Biochemist: What sort of surface does this minibinder cover on its target, the low molecular weight phosphotyrosine protein phosphatase from Euthyneura?

Structural biologist: Mostly loops, rich in aromatic and acidic side chains, with parts of helices alongside. Nothing here has been made or assayed, so structures and outcomes alike are predictions.

Biochemist: The target sequence is: MKKWVLFVCFGNICRSTMAEAIFIHLLQKRQIEQKWKVDSAGHGNWHLGKAPEERTLQVLSQNNIRGYTHTARLITNDDFATFDYILCMDDYNLRNLKYMKPTGSKSLIYRLGDFDPKGEKIIFDPYFSDSIEAYKEVYRQCCRCCQAFLSQVQGN

The starting binder, 64 residues long, is: MSKEDKELVELIEEFSELRAKPKKSIEDLEKISDVKARILELMDNNPSIDEKYRIKALKALGLI

Modelled complex:
Amino acid sequence: MKKWVLFVCFGNICRSTMAEAIFIHLLQKRQIEQKWKVDSAGHGNWHLGKAPEERTLQVLSQNNIRGYTHTARLITNDDFATFDYILCMDDYNLRNLKYMKPTGSKSLIYRLGDFDPKGEKIIFDPYFSDSIEAYKEVYRQCCRCCQAFLSQVQGN
Amino acid sequence: MSKEDKELVELIEEFSELRAKPKKSIEDLEKISDVKARILELMDNNPSIDEKYRIKALKALGLI
Repeated sequence: MKKWVLFVCFGNICRSTMAEAIFIHLLQKRQIEQKWKVDSAGHGNWHLGKAPEERTLQVLSQNNIRGYTHTARLITNDDFATFDYILCMDDYNLRNLKYMKPTGSKSLIYRLGDFDPKGEKIIFDPYFSDSIEAYKEVYRQCCRCCQAFLSQVQGN
Repeated sequence: MSKEDKELVELIEEFSELRAKPKKSIEDLEKISDVKARILELMDNNPSIDEKYRIKALKALGLI
């Protein structure tokens, strides 16, 4: 039986798409992709239908993660019936997910940063940065968090 | 002007000041991200906020 994970941020073009791509890549490297279903979504409707932000794709490509595609979408009530894990980026995301979660949903909601071995709980929104360096910092943090999350849920 | 309207105006000002800084550290970007989240949360929780301030916030955030 597959495990289902959803990454969530506000716009579904920067942080959640970066985390999704990183996690898929990690699963492929460990040859366990077939044991998972991975997706991402957002709370805000401002970017619906858009591909990931160009700087997100640039950082992924610089780290040999290519071919990732996604179309920005809203999180839905059905997601709380579908996904075993819902991993968000900041406290705004977390608060909205907890408020939205239907009674009886068994989805486990965490900040992705809860798994950061450096203890950095928040993955900040890099959108307003003047350079690619903010996206690289988010990339590094997402890598740490995804590795730690995967190890923890596999019983390591 | 309601308390929530004043709070929103103050958050918009803080956001704009942070974005105007000529050289932003990672810490500055983290604060920009936090202030954006606080603006969105305030608007979500307070539908009675005056429309002119809501529009100003959305423009400051680059959403419109």

Each step is compared with the best design so far, the reference. In what direction, if any, would F15W move binding?

Structural biologist: Sharply downward, by prediction. Binder Phe15, in helix 1, rests against target Phe128, and with tryptophan there is no reliable placement of the binder. The larger ring may not fit.

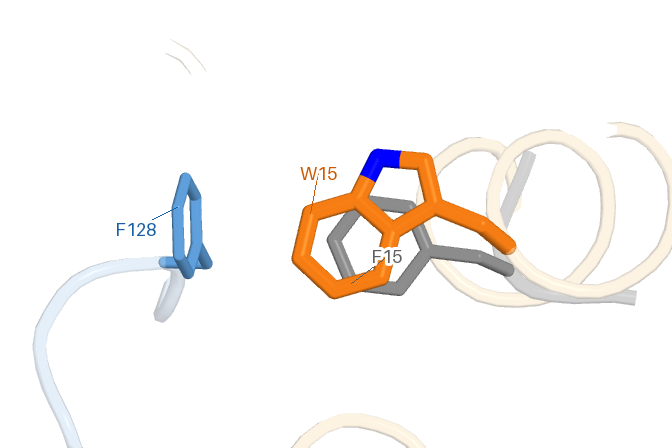
F15W beside target Phe128, with the old side chain gray, the new one orange and target residues blue. Each close-up shows one of several predicted models, with close polar atoms joined by dashes; a bond that most other predictions lack is treated as absent in the text.

Biochemist: What happens to binding if we go with L63K?

Structural biologist: It is predicted to weaken. Leu63, in the binder's terminal loop, lies against target Phe10 and Trp46. The lysine variant has no dependable pose; a charge probably suits those rings poorly.

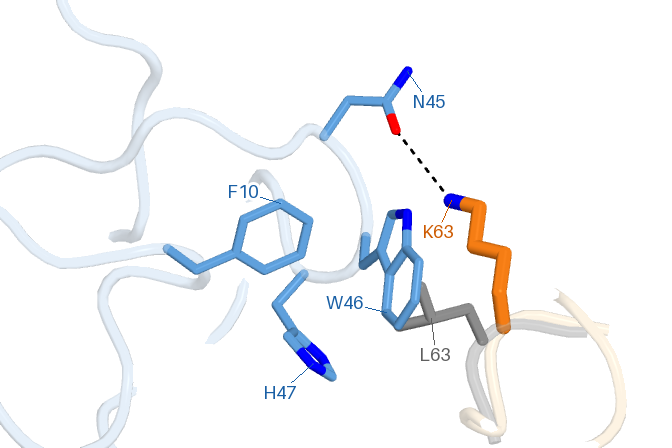
L63K with target Phe10, Asn45, Trp46 and His47.

Biochemist: Does L58E render the binder less effective?

Structural biologist: Yes, far less effective in the model. Binder Leu58, in helix 3, contacts target Trp46, and with glutamate the docking becomes uncertain. That suggests the indole needs a nonpolar partner here.

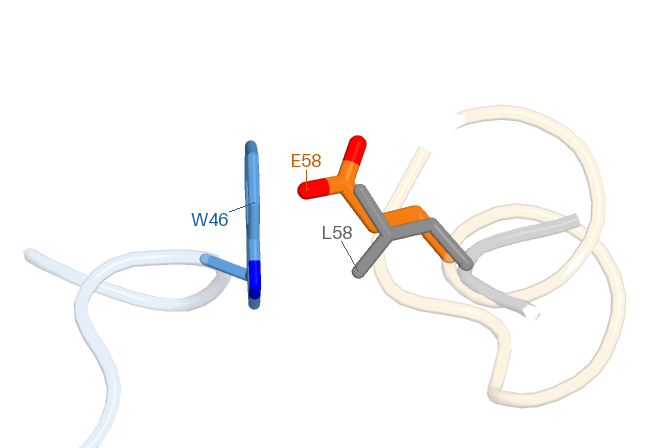
L58E next to target Trp46.

Biochemist: Does K36R strengthen or weaken the complex?

Structural biologist: It greatly weakens the predicted complex. Binder Lys36, in helix 2, forms a salt bridge with target Asp125 and touches Phe10 and Phe128. Arginine keeps the charge yet gives no trustworthy pose, so size or shape seems to matter too.

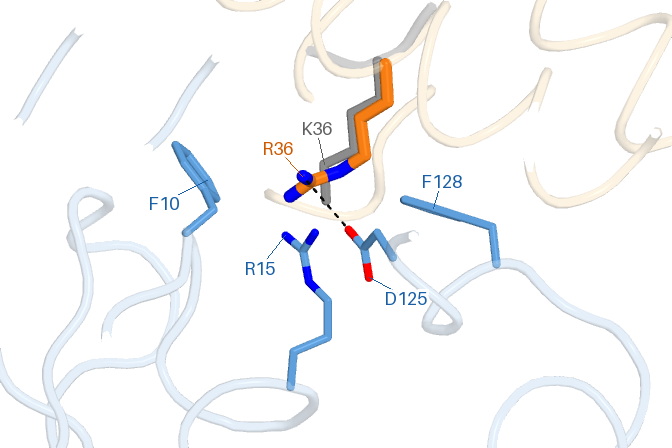
K36R among target Phe10, Arg15, Asp125 and Phe128.

Biochemist: Which way, if any, would L63M move binding?

Structural biologist: Downward, as computed. No convincing arrangement emerges. Methionine is nonpolar too, so leucine's branched shape may be what suits target Phe10 and Trp46.

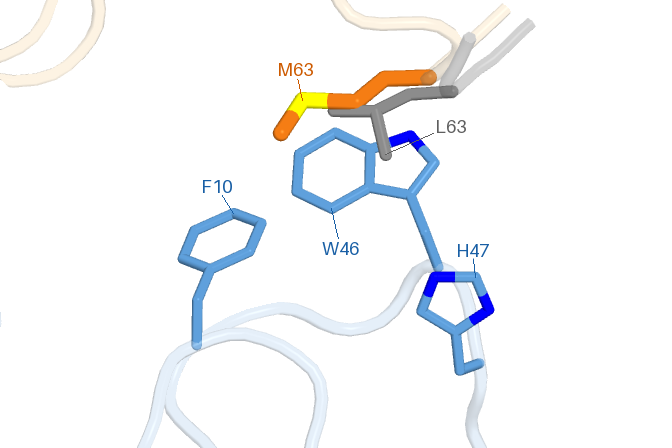
L63M with target Phe10, Trp46 and His47.

Biochemist: What happens if we go with G62E?

Structural biologist: Predicted binding improves greatly. Gly62, in the binder's terminal loop, has no steady contact, whereas glutamate hydrogen-bonds to target Tyr127 and lies against both that ring and Phe128. A carboxylate is a good partner for a tyrosine hydroxyl, which plausibly anchors the loop. Binder Ile26 also gains contact with target Glu137. This becomes the reference.

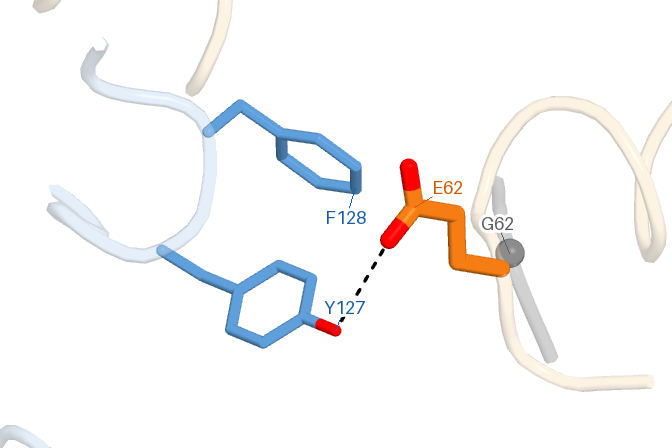
G62E beside target Tyr127 and Phe128.

Biochemist: Does L29E/E30K make the binder less effective?

Structural biologist: No, more effective, by prediction. Both helix 2 positions stay against target Phe124. Binder Glu29 keeps leucine's contact with target Ser129, adds a hydrogen bond to it and reaches Ala134. Binder Lys30 forms a salt bridge with target Glu120, and binder Asn45 gains a hydrogen bond to target Arg95. Better polar pairing is a likely reason, though neither swap can be credited alone. Both are carried forward.

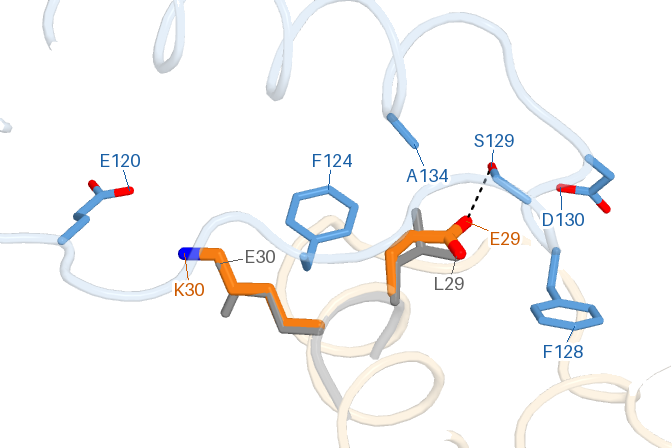
L29E/E30K with target residues including Glu120, Phe124, Ser129 and Ala134.

Biochemist: Does A37N strengthen or weaken the complex?

Structural biologist: It strengthens the modelled complex. Binder Ala37, in helix 2, only grazes target Tyr92. Asparagine settles against that ring and hydrogen-bonds to target Asp90, so its reach and amide probably help. Binder Arg19 gains a hydrogen bond to the backbone of target Phe128, while binder Ile32 leaves that residue. Binder Lys36 shifts from target Phe10 onto Asp125, near the like charge of target Arg15. The swap joins the reference.

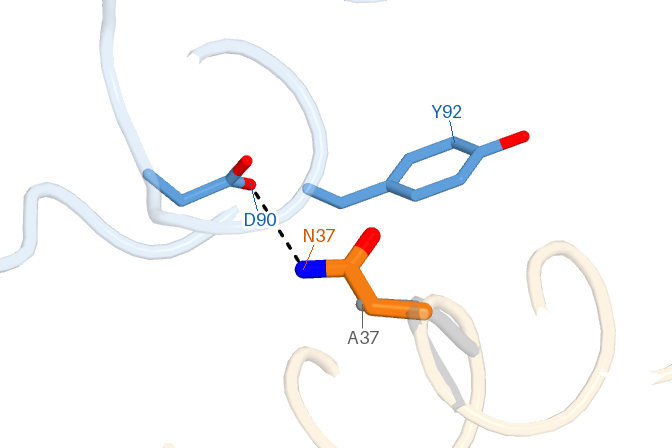
A37N with target Asp90 and Tyr92.

Biochemist: In what direction would L40D/E62A move binding?

Structural biologist: Steeply downward, in the prediction. Binder Leu40, in helix 2, spans target Phe10 and Tyr92, but aspartate touches only Tyr92. Alanine at binder position 62 gives up the hydrogen bond and packing with target Tyr127. Either loss could account for the drop.

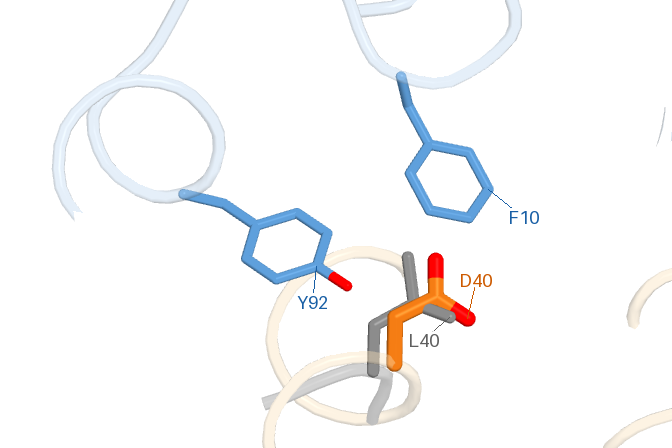
L40D beside target Phe10 and Tyr92.

Biochemist: What happens to binding with R19A?

Structural biologist: It is expected to get weaker. Binder Arg19, in helix 1, lies along target Phe128 and hydrogen-bonds to its backbone, while alanine merely brushes target Asp130. Binder Ile32 returns to Phe128, apparently without making up the difference.

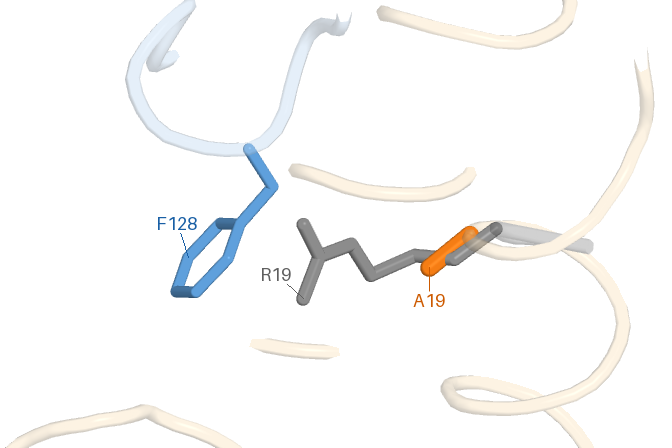
R19A near target Phe128.

Biochemist: Does R19L/D44W leave the binder less effective?

Structural biologist: Yes, according to the model. Binder Leu19 hardly reaches target Phe128, and the backbone hydrogen bond goes. In helix 2, binder Trp44 spreads over target Tyr92, Asn96 and Tyr99, but loses aspartate's hydrogen bond to Tyr92. The wider contact doesn't rescue the pair, though tryptophan's own effect is unknown.

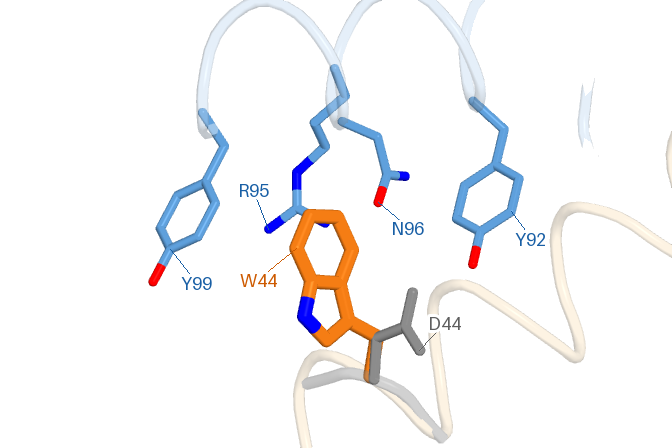
D44W with target Tyr92, Arg95, Asn96 and Tyr99.

Biochemist: Does F15R/L63M strengthen or weaken the complex?

Structural biologist: It weakens the computed complex severely. The binder's new Arg15 still touches target Phe128, and its Met63 keeps target Phe10 and Trp46, even adding a backbone hydrogen bond to the latter. The losses lie elsewhere: binder Leu58 and Ile64 leave Trp46, and binder Glu62 no longer rests against target Tyr127. The binder's tail seems less well seated, and either swap could be responsible.

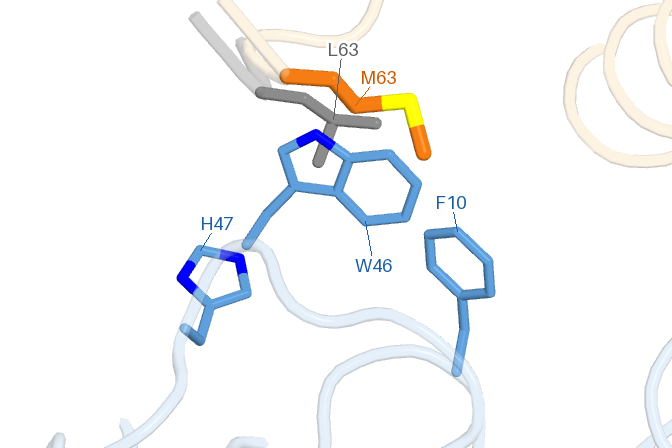
L63M alongside target Phe10, Trp46 and His47.

Biochemist: Which way, if at all, would R19E move binding?

Structural biologist: Far downward, by prediction. Glutamate scarcely meets target Phe128 and cannot donate arginine's hydrogen bond. The contact losses resemble alanine's, so they don't explain the larger drop. Repulsion from this acidic target loop is one possibility.

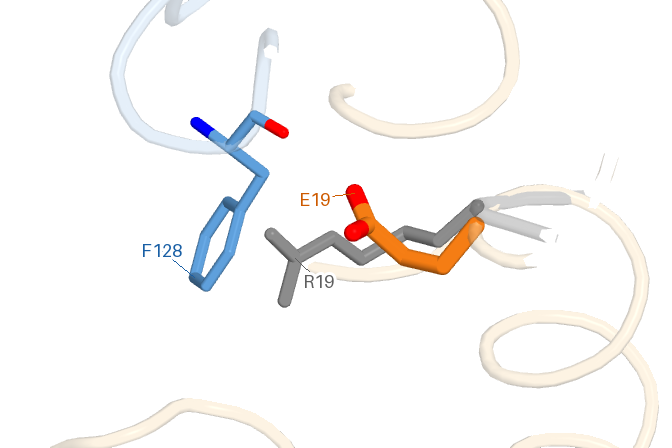
R19E near target Phe128.

Biochemist: What happens if we go with S33K?

Structural biologist: Modelled binding gets much weaker. Binder Ser33, in helix 2, tucks against target Phe124 and Asp125 and hydrogen-bonds to the Asp125 backbone. The lysine variant cannot be placed with confidence, perhaps because there is too little room for a long side chain.

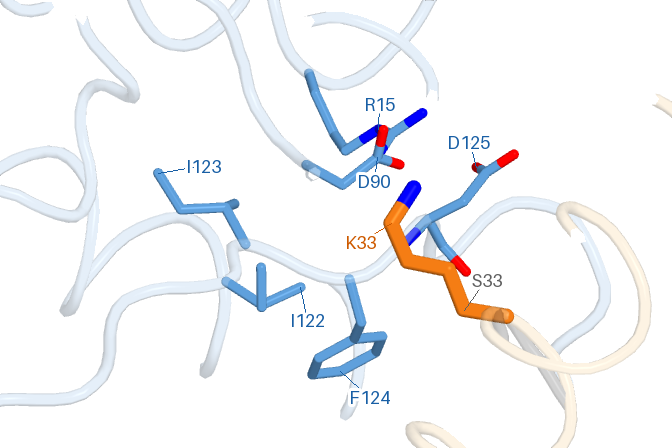
S33K laid onto the earlier design's pose, with target residues including Arg15, Asp90, Phe124 and Asp125.

Biochemist: Does S33D/D44E render the binder less effective?

Structural biologist: Yes, less effective as computed. Binder Asp33 keeps serine's contacts but brings negative charge close to target Asp90 and Asp125. Binder Glu44 retains the interactions with target Tyr92 and adds a salt bridge to Arg95, while binder Lys30 loses its bridge to target Glu120. I suspect repulsion at position 33, but the swaps aren't separated.

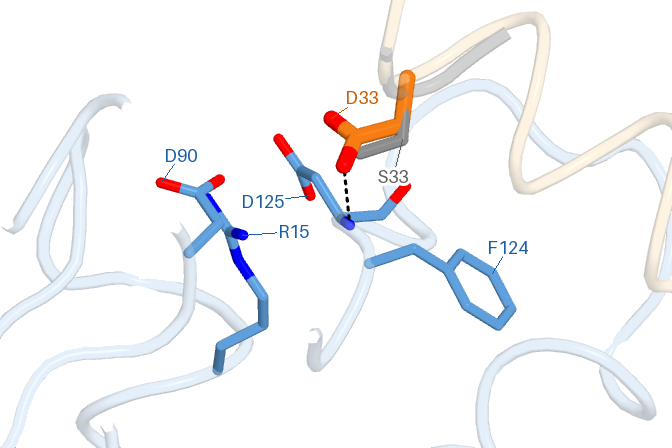
S33D among target Arg15, Asp90, Phe124 and Asp125.

Biochemist: Does K21I strengthen or weaken the complex?

Structural biologist: Neither; predicted binding is about the same. This binder loop position makes no lasting target contact with either side chain, which probably explains it. The reference keeps lysine.

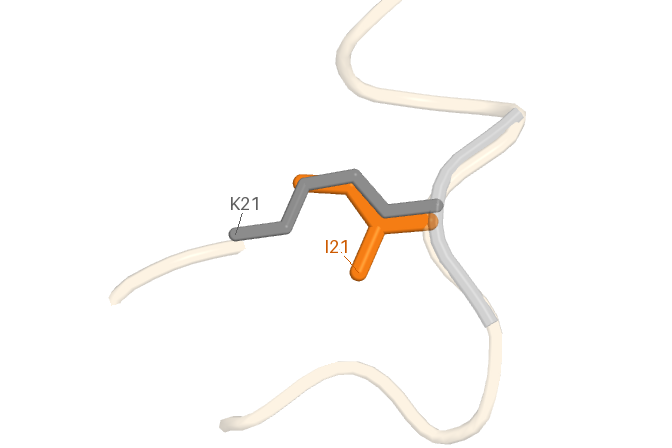
K21I, with no target residue close enough to be drawn.

Biochemist: In what direction, if any, would K36L/N37S move binding?

Structural biologist: Downward, in the model. Binder Leu36 still touches target Asp125 and Phe128 and avoids the like charge of target Arg15, but forfeits the salt bridge. Binder Ser37 only skims target Asp90 and Tyr92, without asparagine's hydrogen bond. Binder Arg19 and Glu62 lose their hydrogen bonds to the target as well, so the cost may be spread across the interface.

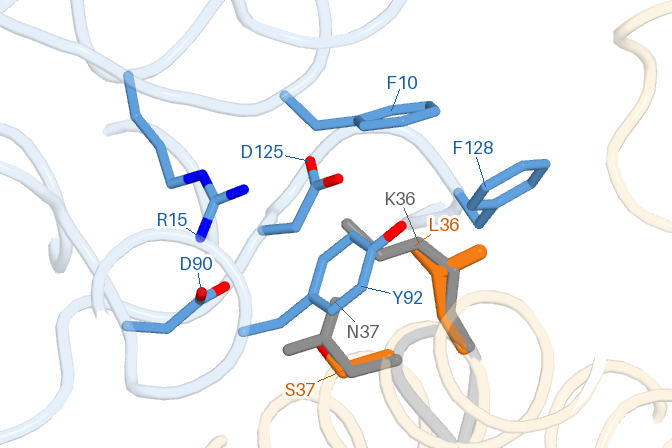
K36L/N37S with target Phe10, Arg15, Asp90, Tyr92, Asp125 and Phe128.

Biochemist: What happens to binding with E29Y?

Structural biologist: Nothing really; the prediction is roughly unchanged. Tyrosine keeps contact with target Phe124, Ser129 and Ala134, adds Ser131, and hydrogen-bonds to Asp130 instead of Ser129. Binder Arg19 loses its bond to the backbone of target Phe128, so gains and losses may cancel. Glutamate stays in the reference.

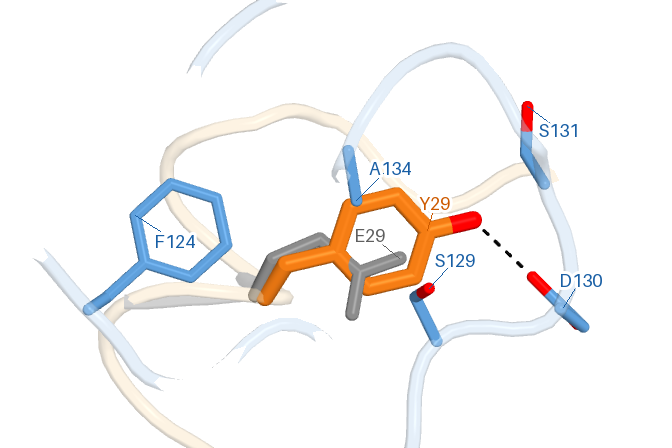
E29Y with target Phe124, Ser129, Asp130, Ser131 and Ala134.

Biochemist: Does F15L/L40A make the binder less effective?

Structural biologist: Yes, far less, by prediction. In the reference, binder Phe15 meets target Phe128, and binder Leu40 meets target Phe10 and Tyr92. Shrinking both leaves no credible pose, presumably because too little nonpolar surface covers those rings. Their shares can't be told apart.

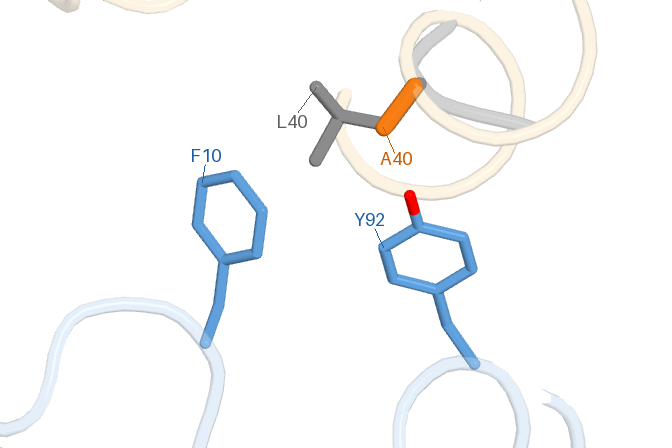
L40A laid onto the earlier design's pose, with target Phe10 and Tyr92.

Biochemist: Which design comes out best overall?

Structural biologist: The one carrying L29E/E30K/A37N/G62E. It is predicted to bind far better than the start, and its interface is modelled with confidence. Its sequence is: MSKEDKELVELIEEFSELRAKPKKSIEDEKKISDVKNRILELMDNNPSIDEKYRIKALKALELI

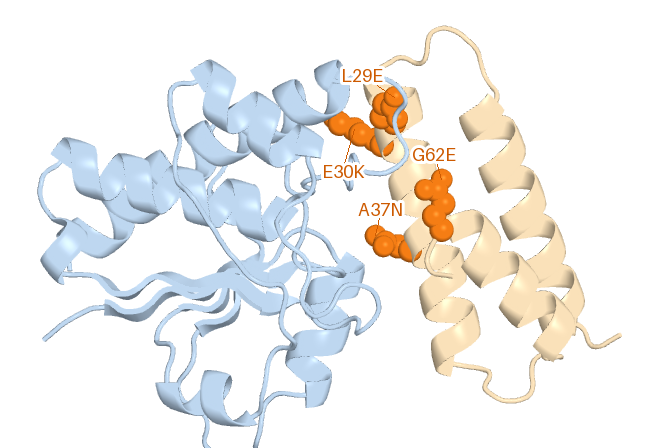
The whole final complex, with the target pale blue, the binder pale orange and side chains that differ from the start as orange spheres.

Biochemist: So what does this target want from a binder?

Structural biologist: The predictions favor well-fitted nonpolar cover for its aromatic rings: binder Phe15 on target Phe128, binder Leu40 on target Phe10 and Tyr92, and binder Leu58 and Leu63 on target Trp46.

Around those, they favor matched polar partners. The binder does best with glutamate at 62 for target Tyr127, asparagine at 37 for target Asp90, and arginine at 19 for target Phe128. Facing target Asp125, it does best with a small serine at 33 and lysine at 36. Binder Glu29 and Lys30 help as a pair beside target Phe124, though tyrosine serves about equally at 29, and isoleucine is tolerated at 21, away from the interface.

They disfavor extra bulk at binder positions 15, 33 and 36, charged replacements for the leucines on target Trp46, and removing binder Arg19, especially for an acid. Even conservative swaps such as K36R and L63M cost predicted binding, so shape appears to count alongside charge and polarity.